The target is a UBA domain-containing protein from Pentapetalae: MSRQTSPGSSGDPIADKYITSGLNRDAVPLAVANFGDNPTKVREFADHYTRLRDMGFSSNAVGEALLMFDNDTEKALAYLLNNSS

The starting binder is an antibody Fv: VH: EVQLVESGGDLVKPGGSLKLSCAASGFTSDDILMSWVRQTPDKRLEWVATILSSGDSIYYPDTVKGRFTISRDNAKNTLYLQMSSLKSEDTAMYYCTRTGLGGTRPNHGMAYWGQGTSVTVSS VL: NIMMTQSPSSLAVSAGEKVTMNCKSSQSLLNSNNNKNILAWYQQKPGQSPKLLIYWASTRESGVPDRFTGSGSGTDFTLTISSVQTEDLAVYYCHQSLRISDSTFGGGTKLEIK

Folding the sequences together gives this model.
């Protein structure tokens, strides 16, 4: 999980599989670390991550919120909107 | 063509109840959140309720908490405000609002407002 | 709750003049999750609903003329109209929604055209 600085590679073959399939490269390592090689859960997490990123929230904030709320996007969003500064 | 249309405002006595509706139409994307905002006769604006898209995340100021209930029917694109234990201080024009079109900017401000529905609480 | 104070409460100017109005919050409005000041400006013309002019303190909403400029950060914010038009007769409100559970409006600034 620590090889997130390489373009197109996380240093994890499982994460690289999902990244090369088009999922968000910042989301996939977090998803794999928490859900393993579970295609459904990894894709759901990456989709939720992308939606929150498109709303303008930082990568770190989005990742933390989604993990805090077990990939519940609305609870993560409410946290991001309510716990600022 | 985007529209928010409030209805259900009326004259009611103190202690009474009233249910407001807001029909949303013409939007091409999902909302992120919808709110009720009221304007009192002195022209002050006061936020009264917010609900997020699933209907489960709901927020009120202390002034209405326990008396007002916001809800939504996503199949009908309709927002509701159930008001009970009404007081003279609740007299206002009630506006339905929605955040910005495009669905990706929840802190965008209230980009859409209806024309309002008038509630008067008087003996 | 975050208090919002607007000044002046009213002003009158001639068409073509520059107008500046102020909004002060009791706390910083900076959202650390997106680095935006969660401050909006609304225009309410007589007999109409409020209309969003500016969000994130300085970003103009689509369709708003470029004579409207928002500025400021933290606790001190300004709306400027560079050359007032007769159709700008309205009350202007600032609004904070830093937290979804705490949303407050300023008391408004009434702009009249002499």
């Amino acid at each position: 999980m620590s090889r997130q600085t390489s373009p197109g590679s996380s240093g994890d073959p499982i994460a690289d599989k999902y990244i090369t399939s088009g999922l968000n490269r910042d989301a996939v390592p977090l998803a794999v670390a928490n859900f393993g090689d579970n295609p459904t859960k990894v894709r759901e997490f990456a989709d939720h991550y992308t939606r929150l990123r498109d709303m303008g929230f930082s990568s770190n904030a989005v990742g933390e919120a989604l993990l805090m709320f077990d990939n519940d996007t609305e609870k993560a969003l409410a946290y991001l909107l309510n716990n600022s500064s | 063509e985007v529209q928010l249309v409030e209805s259900g405002g009326d004259l009611v006595k103190p202690g009474g109840s009233l249910k407001l509706s807001c029909a949303a139409s013409g939007f091409t994307s999902d909302d992120i959140l919808m709110s009720w905002v009221r304007q009192t006769p002195d022209k002050r604006l006061e936020w009264v309720a917010t609900i997020l898209s699933s209907g489960d995340s709901i927020y009120y100021p202390d002034t209405v908490k326990g008396r007002f209930t916001i809800s939504r029917d996503n199949a009908k694109n309709t927002l509701y405000l159930q008001m009970s234990s009404l007081k003279s201080e609740d007299t206002a024009m009630y506006y339905c609002t929605r955040t910005g079109l495009g669905g990706t900017r929840p802190n965008h401000g209230m980009a859409y407002w209806g024309q309002g529905t008038s509630v008067t609480v008087s003996s | 709750n975050i208090m919002m104070t607007q000044s002046p409460s009213s002003l009158a100017v001639s068409a073509g003049e520059k107008v500046t109005m102020n909004c002060k919050s009791s706390q910083s409005l900076l959202n650390s999750n997106n680095n935006k000041n969660i401050l909006a400006w609304y225009q309410q013309k007589p007999g109409q609903s409020p209309k969003l002019l500016i969000y994130w303190a300085s970003t103009r909403e689509s369709g708003v003329p470029d004579r409207f400029t928002g500025s400021g950060s933290g606790t001190d914010f300004t709306l400027t109209i560079s050359s007032v038009q007769t159709e700008d007769l309205a009350v202007y409100y600032c609004h904070q929604s830093l937290r979804i559970s705490d949303s407050t409006f300023g008391g408004g600034t009434k702009l009249e055209i002499k």

HC and LC mark the binder's heavy and light chains, numbered sequentially, and the other residues belong to the target. The site spans the target's M55 to A61 and its final helix and tail, E74 to S85. Initially, CDR-H2 meets E74 and A78, CDR-H3 touches M55 and L81, CDR-L1 lies by F57 and L80, and CDR-L3 follows L81 to S84.

However plausible they seem, all structures and binding effects here are computed, not measured. Each step edits the reference, the best design so far.

Problem: If we swap in HC S54D/N107G, does the binder hold the target any differently?

Solution: Yes, it is predicted to lose much of its hold. HC S54, in CDR-H2, hydrogen-bonds to target E74 through backbone and side chain, while HC N107, in CDR-H3, only grazes F57 and L81. The variant cannot be placed reliably. Aspartate may repel E74 and glycine may loosen the loop, but we cannot separate their effects.

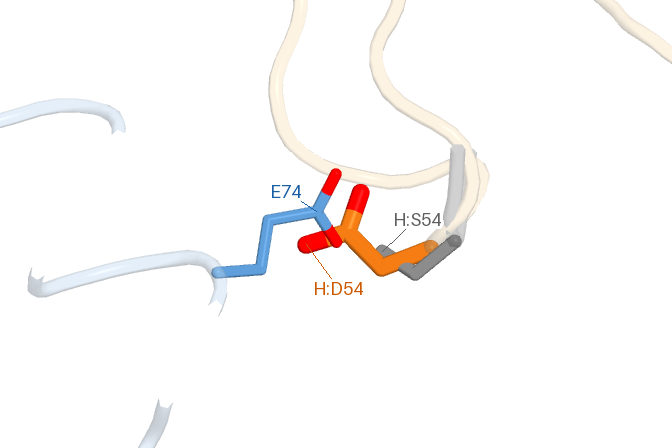
HC S54D by target E74, with the variant laid onto the earlier pose (old side chain gray, new orange, target blue). Each close-up shows one of several predicted models, with close polar atoms joined by dashes; the text counts only contacts that most of the models share.

Problem: Would LC S32T/N33S likely compromise the hold?

Solution: Yes, a weaker hold is predicted. In CDR-L1, LC S32 merely brushes target S84 and S85. LC N33 nestles against F57, A61 and L80, pairs backbones with S58, and hydrogen-bonds to the backbones of L80 and N83. The variant has no dependable pose, but N33 has more to lose.

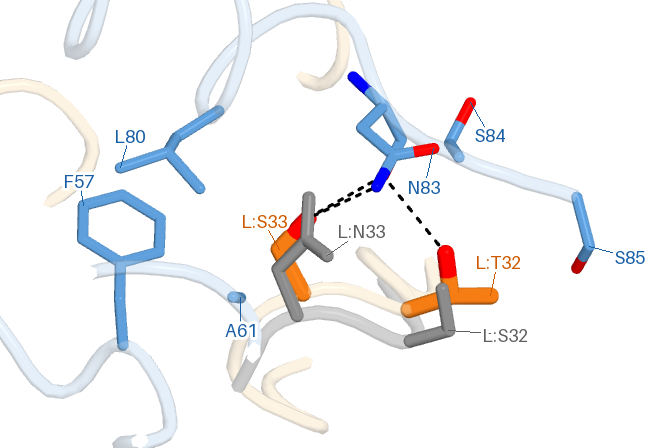
LC S32T/N33S near target F57, A61, L80 and N83 to S85.

Problem: Does LC N33S alone hold on as well as the reference?

Solution: No, it is modelled to hold less well, so this edit suffices for a loss. Placement is again uncertain. Serine is probably too short to reach the backbone groups that asparagine bonds to.

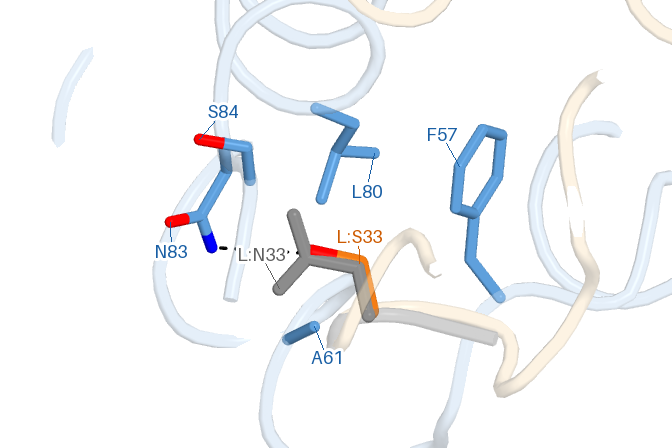
LC N33S near target F57, A61, L80, N83 and S84.

Problem: Does swapping in HC S54F change the hold?

Solution: Yes, the predicted hold weakens, and no trustworthy pose emerges. Phenylalanine, like the earlier aspartate, lacks the hydroxyl that serine offers target E74, which suggests that a small hydrogen-bond donor suits this spot.

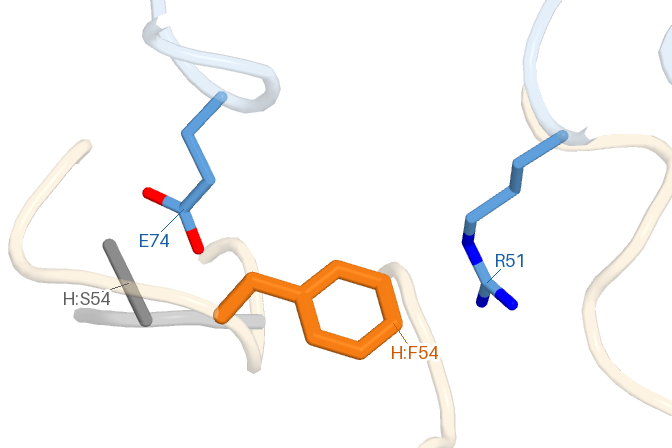
HC S54F near target R51 and E74.

Problem: Would HC S57Y/R105D likely compromise the hold?

Solution: Unlikely; it is predicted to tighten. In CDR-H2, HC S57 scarcely reaches target E74 and A78, whereas tyrosine lies against both and K75. Its ring plausibly covers exposed helix surface. In CDR-H3, HC R105 has no lasting contact, while aspartate rests against M55. Either edit could be responsible, and both enter the reference.

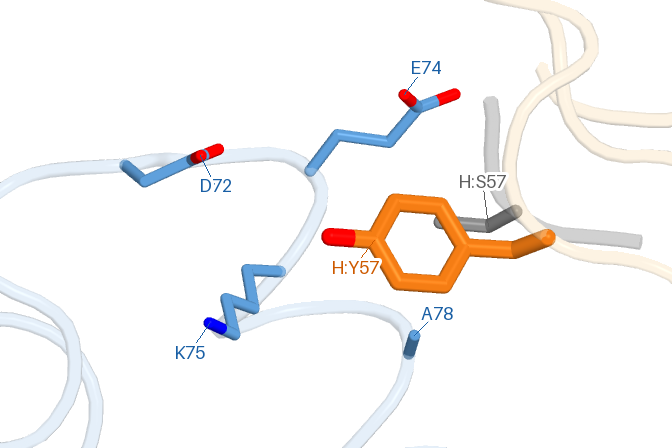
HC S57Y near target D72, E74, K75 and A78.

Problem: Does LC N34L/D102T hold on as well as the reference?

Solution: No, the computed hold is weaker. At LC 34, leucine touches target G56 and F57 just as asparagine does, and neither residue at LC 102 makes steady contact. Neighboring LC N33 loses its packing against F57, hinting at a disturbed CDR-L1, though we cannot say which edit causes it.

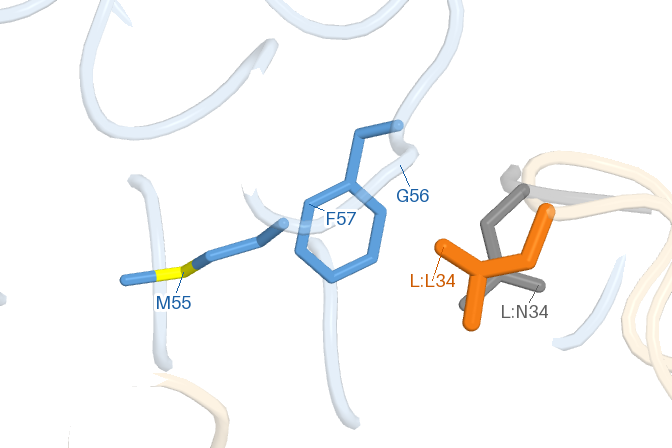
LC N34L near target M55, G56 and F57.

Problem: If we swap in LC L98N, does the binder hold on any differently?

Solution: Yes, it is predicted to hold far better. This CDR-L3 leucine leans on target S84 and bonds to it through the backbone. Asparagine bonds through its side chain, and an amide plausibly suits the serine-rich tail better than a hydrocarbon does. LC N31 loses its packing against S84, but LC S32 gains a backbone bond there and HC L52 now reaches L81. The edit joins the reference.

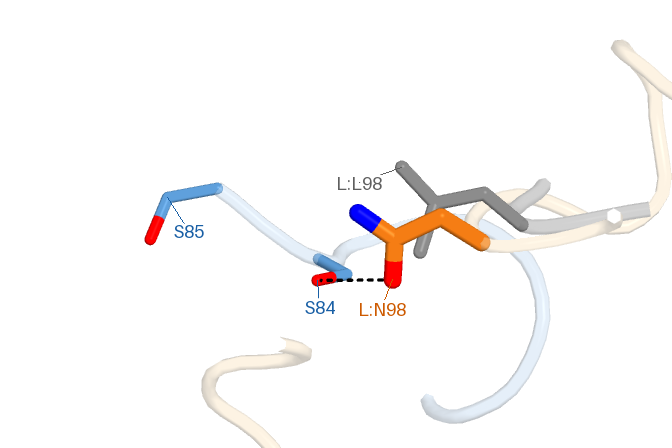
LC L98N near target S84 and S85.

Problem: Would LC I100Y likely compromise the hold?

Solution: Yes, severely, by prediction. LC I100, in CDR-L3, fits against target L81 and N82 and pairs backbones with L81. Tyrosine touches M55 instead, and the binder shifts. New contacts form, but HC L52 leaves L81 and HC Y57 leaves K75. The ring seems too bulky for isoleucine's place.

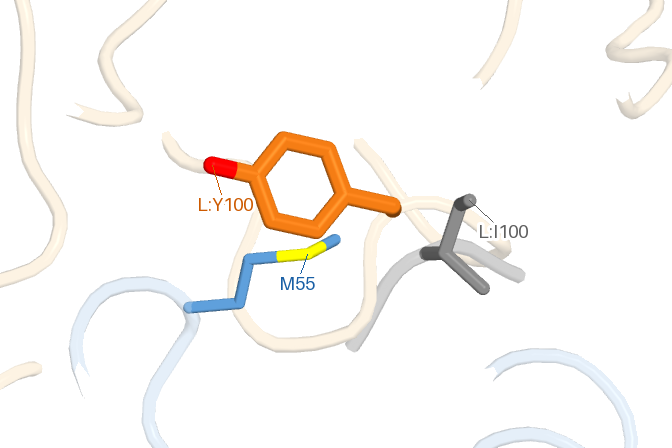
LC I100Y by target M55, with the earlier binder laid onto the variant's pose.

Problem: Does LC N98F/I100R hold on as well as the reference?

Solution: No, it is expected to hold far less well. Phenylalanine cannot make LC N98's hydrogen bond to target S84 and finds no steady partner. Arginine still touches L81 but loses the backbone pairing and the N82 contact. The pose moves, breaking HC S54's side-chain bond to E74. Both edits may contribute.

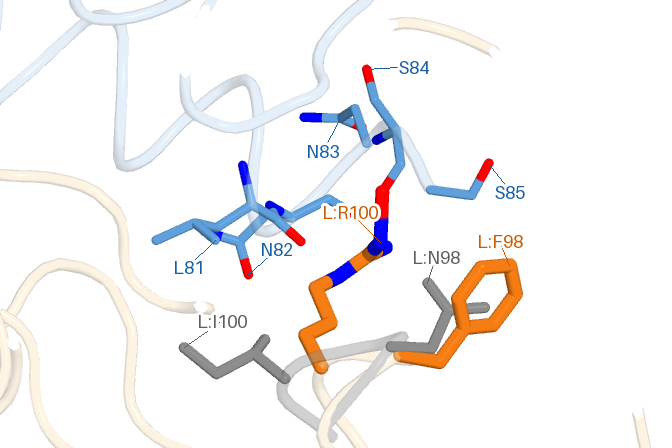
LC N98F/I100R by target L81 to S85, with the earlier binder laid onto the variant's pose.

Problem: Does swapping in HC Y59M/N107I change the hold?

Solution: Yes, the predicted hold falls sharply. HC Y59, in CDR-H2, lightly touches target A78 and N82, and methionine loses even that. Isoleucine at HC 107 goes beyond asparagine's glancing contacts, meeting M55 and F57 and pairing backbones with M55. Yet the binder shifts, taking HC L52 and HC P106 off L81 and HC Y57 off K75. The local gain apparently cannot repay those losses.

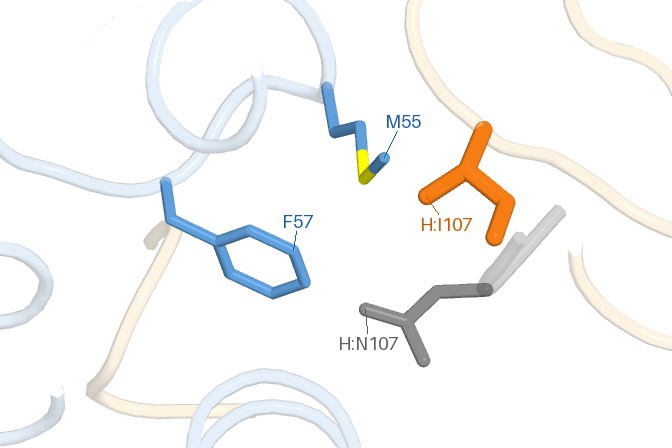
HC N107I by target M55 and F57, with the earlier binder laid onto the variant's pose.

Problem: Would HC L52I/Y57R likely compromise the hold?

Solution: Yes, a large loss is predicted. HC L52 covers target E74, A78 and L81, with HC Y57 alongside on the same helix. The variant's pose is too uncertain to read. Isoleucine branches closer to the backbone, and arginine replaces a ring with a flexible, charged chain near K75, so either might spoil the fit.

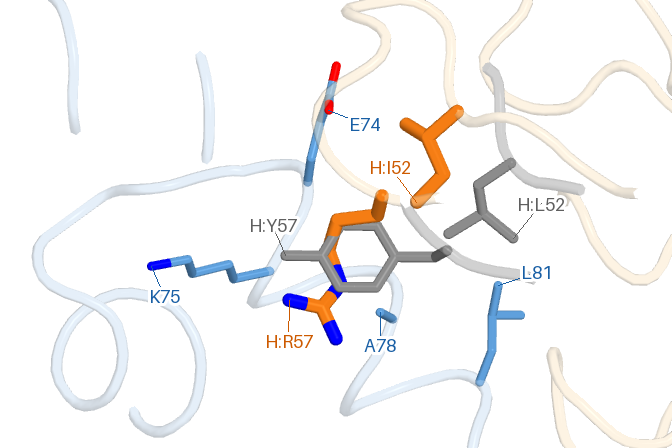
HC L52I/Y57R near target E74, K75, A78 and L81.

Problem: Does LC N33R hold on as well as the reference?

Solution: No, its modelled hold is far weaker. Arginine keeps the contacts with target F57, A61, L80 and S58, and trades the hydrogen bond to L80's backbone for bonds to Y79 and N82. Elsewhere, the LC gains bonds to N83, while HC L52 loses L81 and HC Y57 loses A78. The long side chain may unsettle the HC's seating, though the contacts do not fully explain so large a loss.

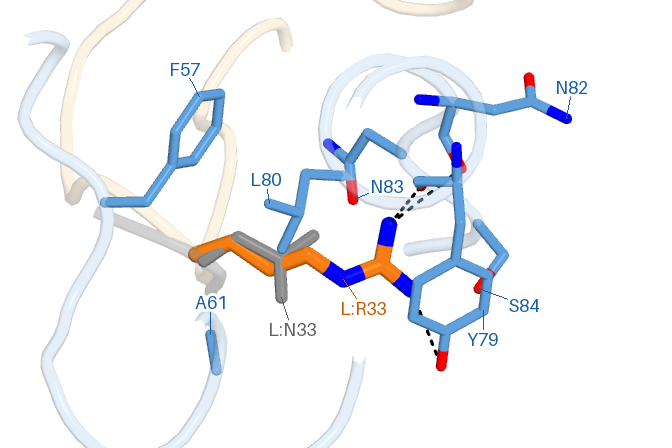
LC N33R near target F57, A61, Y79, L80 and N82 to S84.

Problem: If we swap in HC Y57N with LC N98L, does the binder hold on any differently?

Solution: Yes, it is predicted to hold far worse. Asparagine at HC 57 bonds to target E74 and touches A78, but gives up the ring's packing against E74 and K75. Leucine at LC 98 only skims L81 and S84. The S84 bonds from LC 98 and LC S32 vanish, as does HC L52's contact with L81. This undoes the gain from LC L98N, so the cost of HC Y57N itself is unclear.

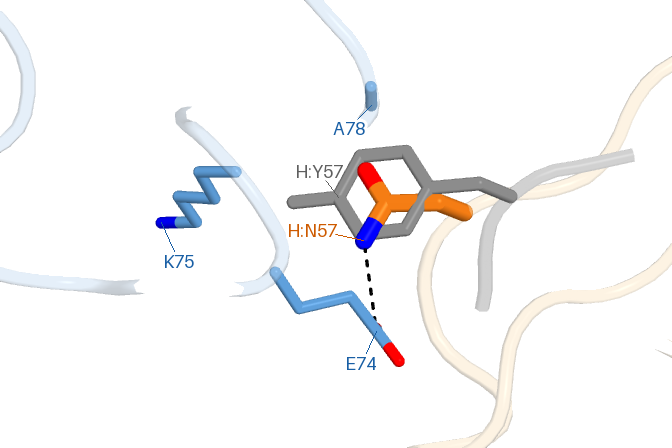
HC Y57N near target E74, K75 and A78.

Problem: Would HC Y59K with LC S101N likely compromise the hold?

Solution: Yes, the computed hold drops greatly. LC S101, in CDR-L3, bonds to target N82 through backbone and side chain, with HC Y59 close by. Neither replacement keeps a steady contact, and the binder adopts a different pose. Losing the N82 bonds is a plausible cause, but neither edit is tested alone.

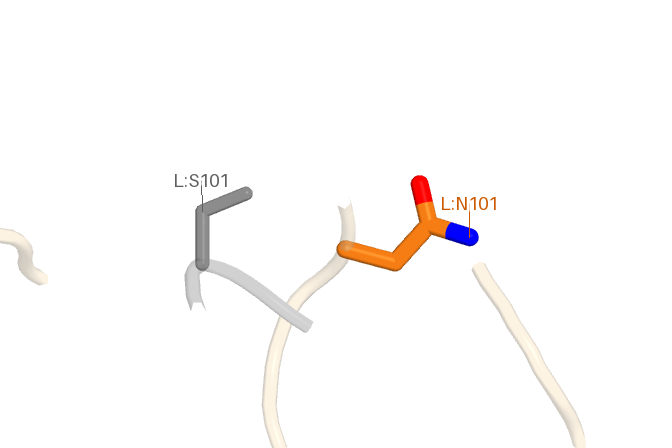
LC S101N, with the earlier binder laid onto the variant's pose and no target residue near enough to draw.

Problem: Does LC I100L hold on as well as the reference?

Solution: No, it is predicted to hold less well. Leucine still meets target L81 and N82 and adds A78, but a backbone bond to N82 replaces the pairing with L81. HC L52 loses L81, HC Y57 loses A78, and LC S32 loses its backbone bond to S84. Since even an isomer falls short, shape seems to matter as well as hydrophobicity.

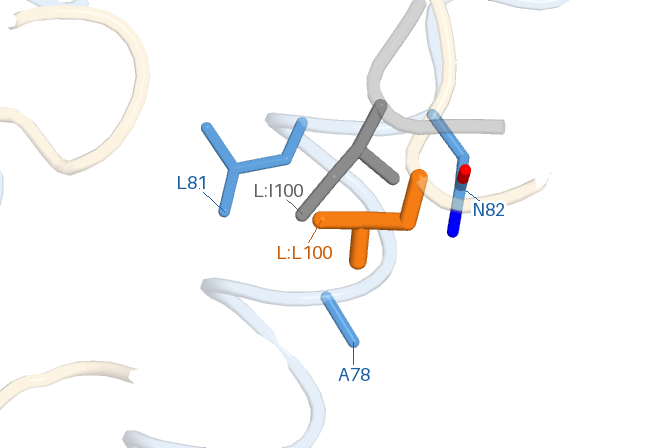
LC I100L near target A78, L81 and N82.

The best design overall carries HC S57Y/R105D and LC L98N. It is predicted to bind far better than the start, with moderate confidence in its interface.

Its sequence is: VH: EVQLVESGGDLVKPGGSLKLSCAASGFTSDDILMSWVRQTPDKRLEWVATILSSGDYIYYPDTVKGRFTISRDNAKNTLYLQMSSLKSEDTAMYYCTRTGLGGTDPNHGMAYWGQGTSVTVSS VL: NIMMTQSPSSLAVSAGEKVTMNCKSSQSLLNSNNNKNILAWYQQKPGQSPKLLIYWASTRESGVPDRFTGSGSGTDFTLTISSVQTEDLAVYYCHQSNRISDSTFGGGTKLEIK

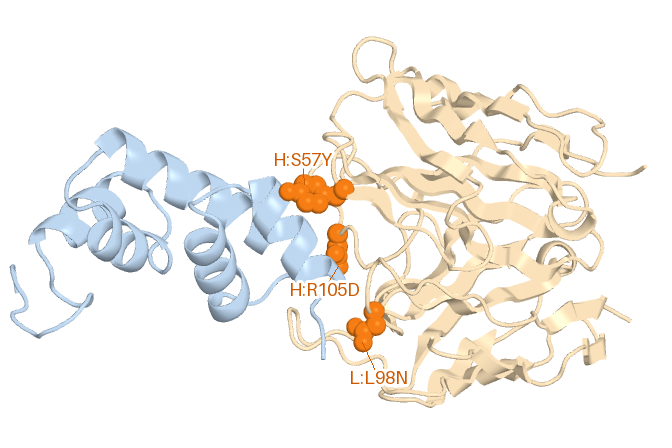
The final complex, with the target pale blue, the binder pale orange and side chains that differ from the start as orange spheres.

What, then, does this target want? Along its final helix, the predictions favor closely fitted packing: leucine at HC 52 over A78 and L81, tyrosine at HC 57 over E74 and K75, and isoleucine at LC 100 against L81 and N82. HC D105 and HC P106 cover M55, though D105 and Y57 only show their benefit as a pair.

For hydrogen bonds, the predictions favor compact, neutral polar side chains: serine at HC 54 for target E74, serine at LC 101 for N82, asparagine at LC 98 for S84, and asparagine at LC 33 between F57 and L80.

They argue against an acid or a ring at HC 54, a shorter or much longer residue at LC 33, hydrophobic residues at LC 98, and bulk or altered branching at LC 100. Above all, avoid gaining a local contact at the cost of the fit around target L81.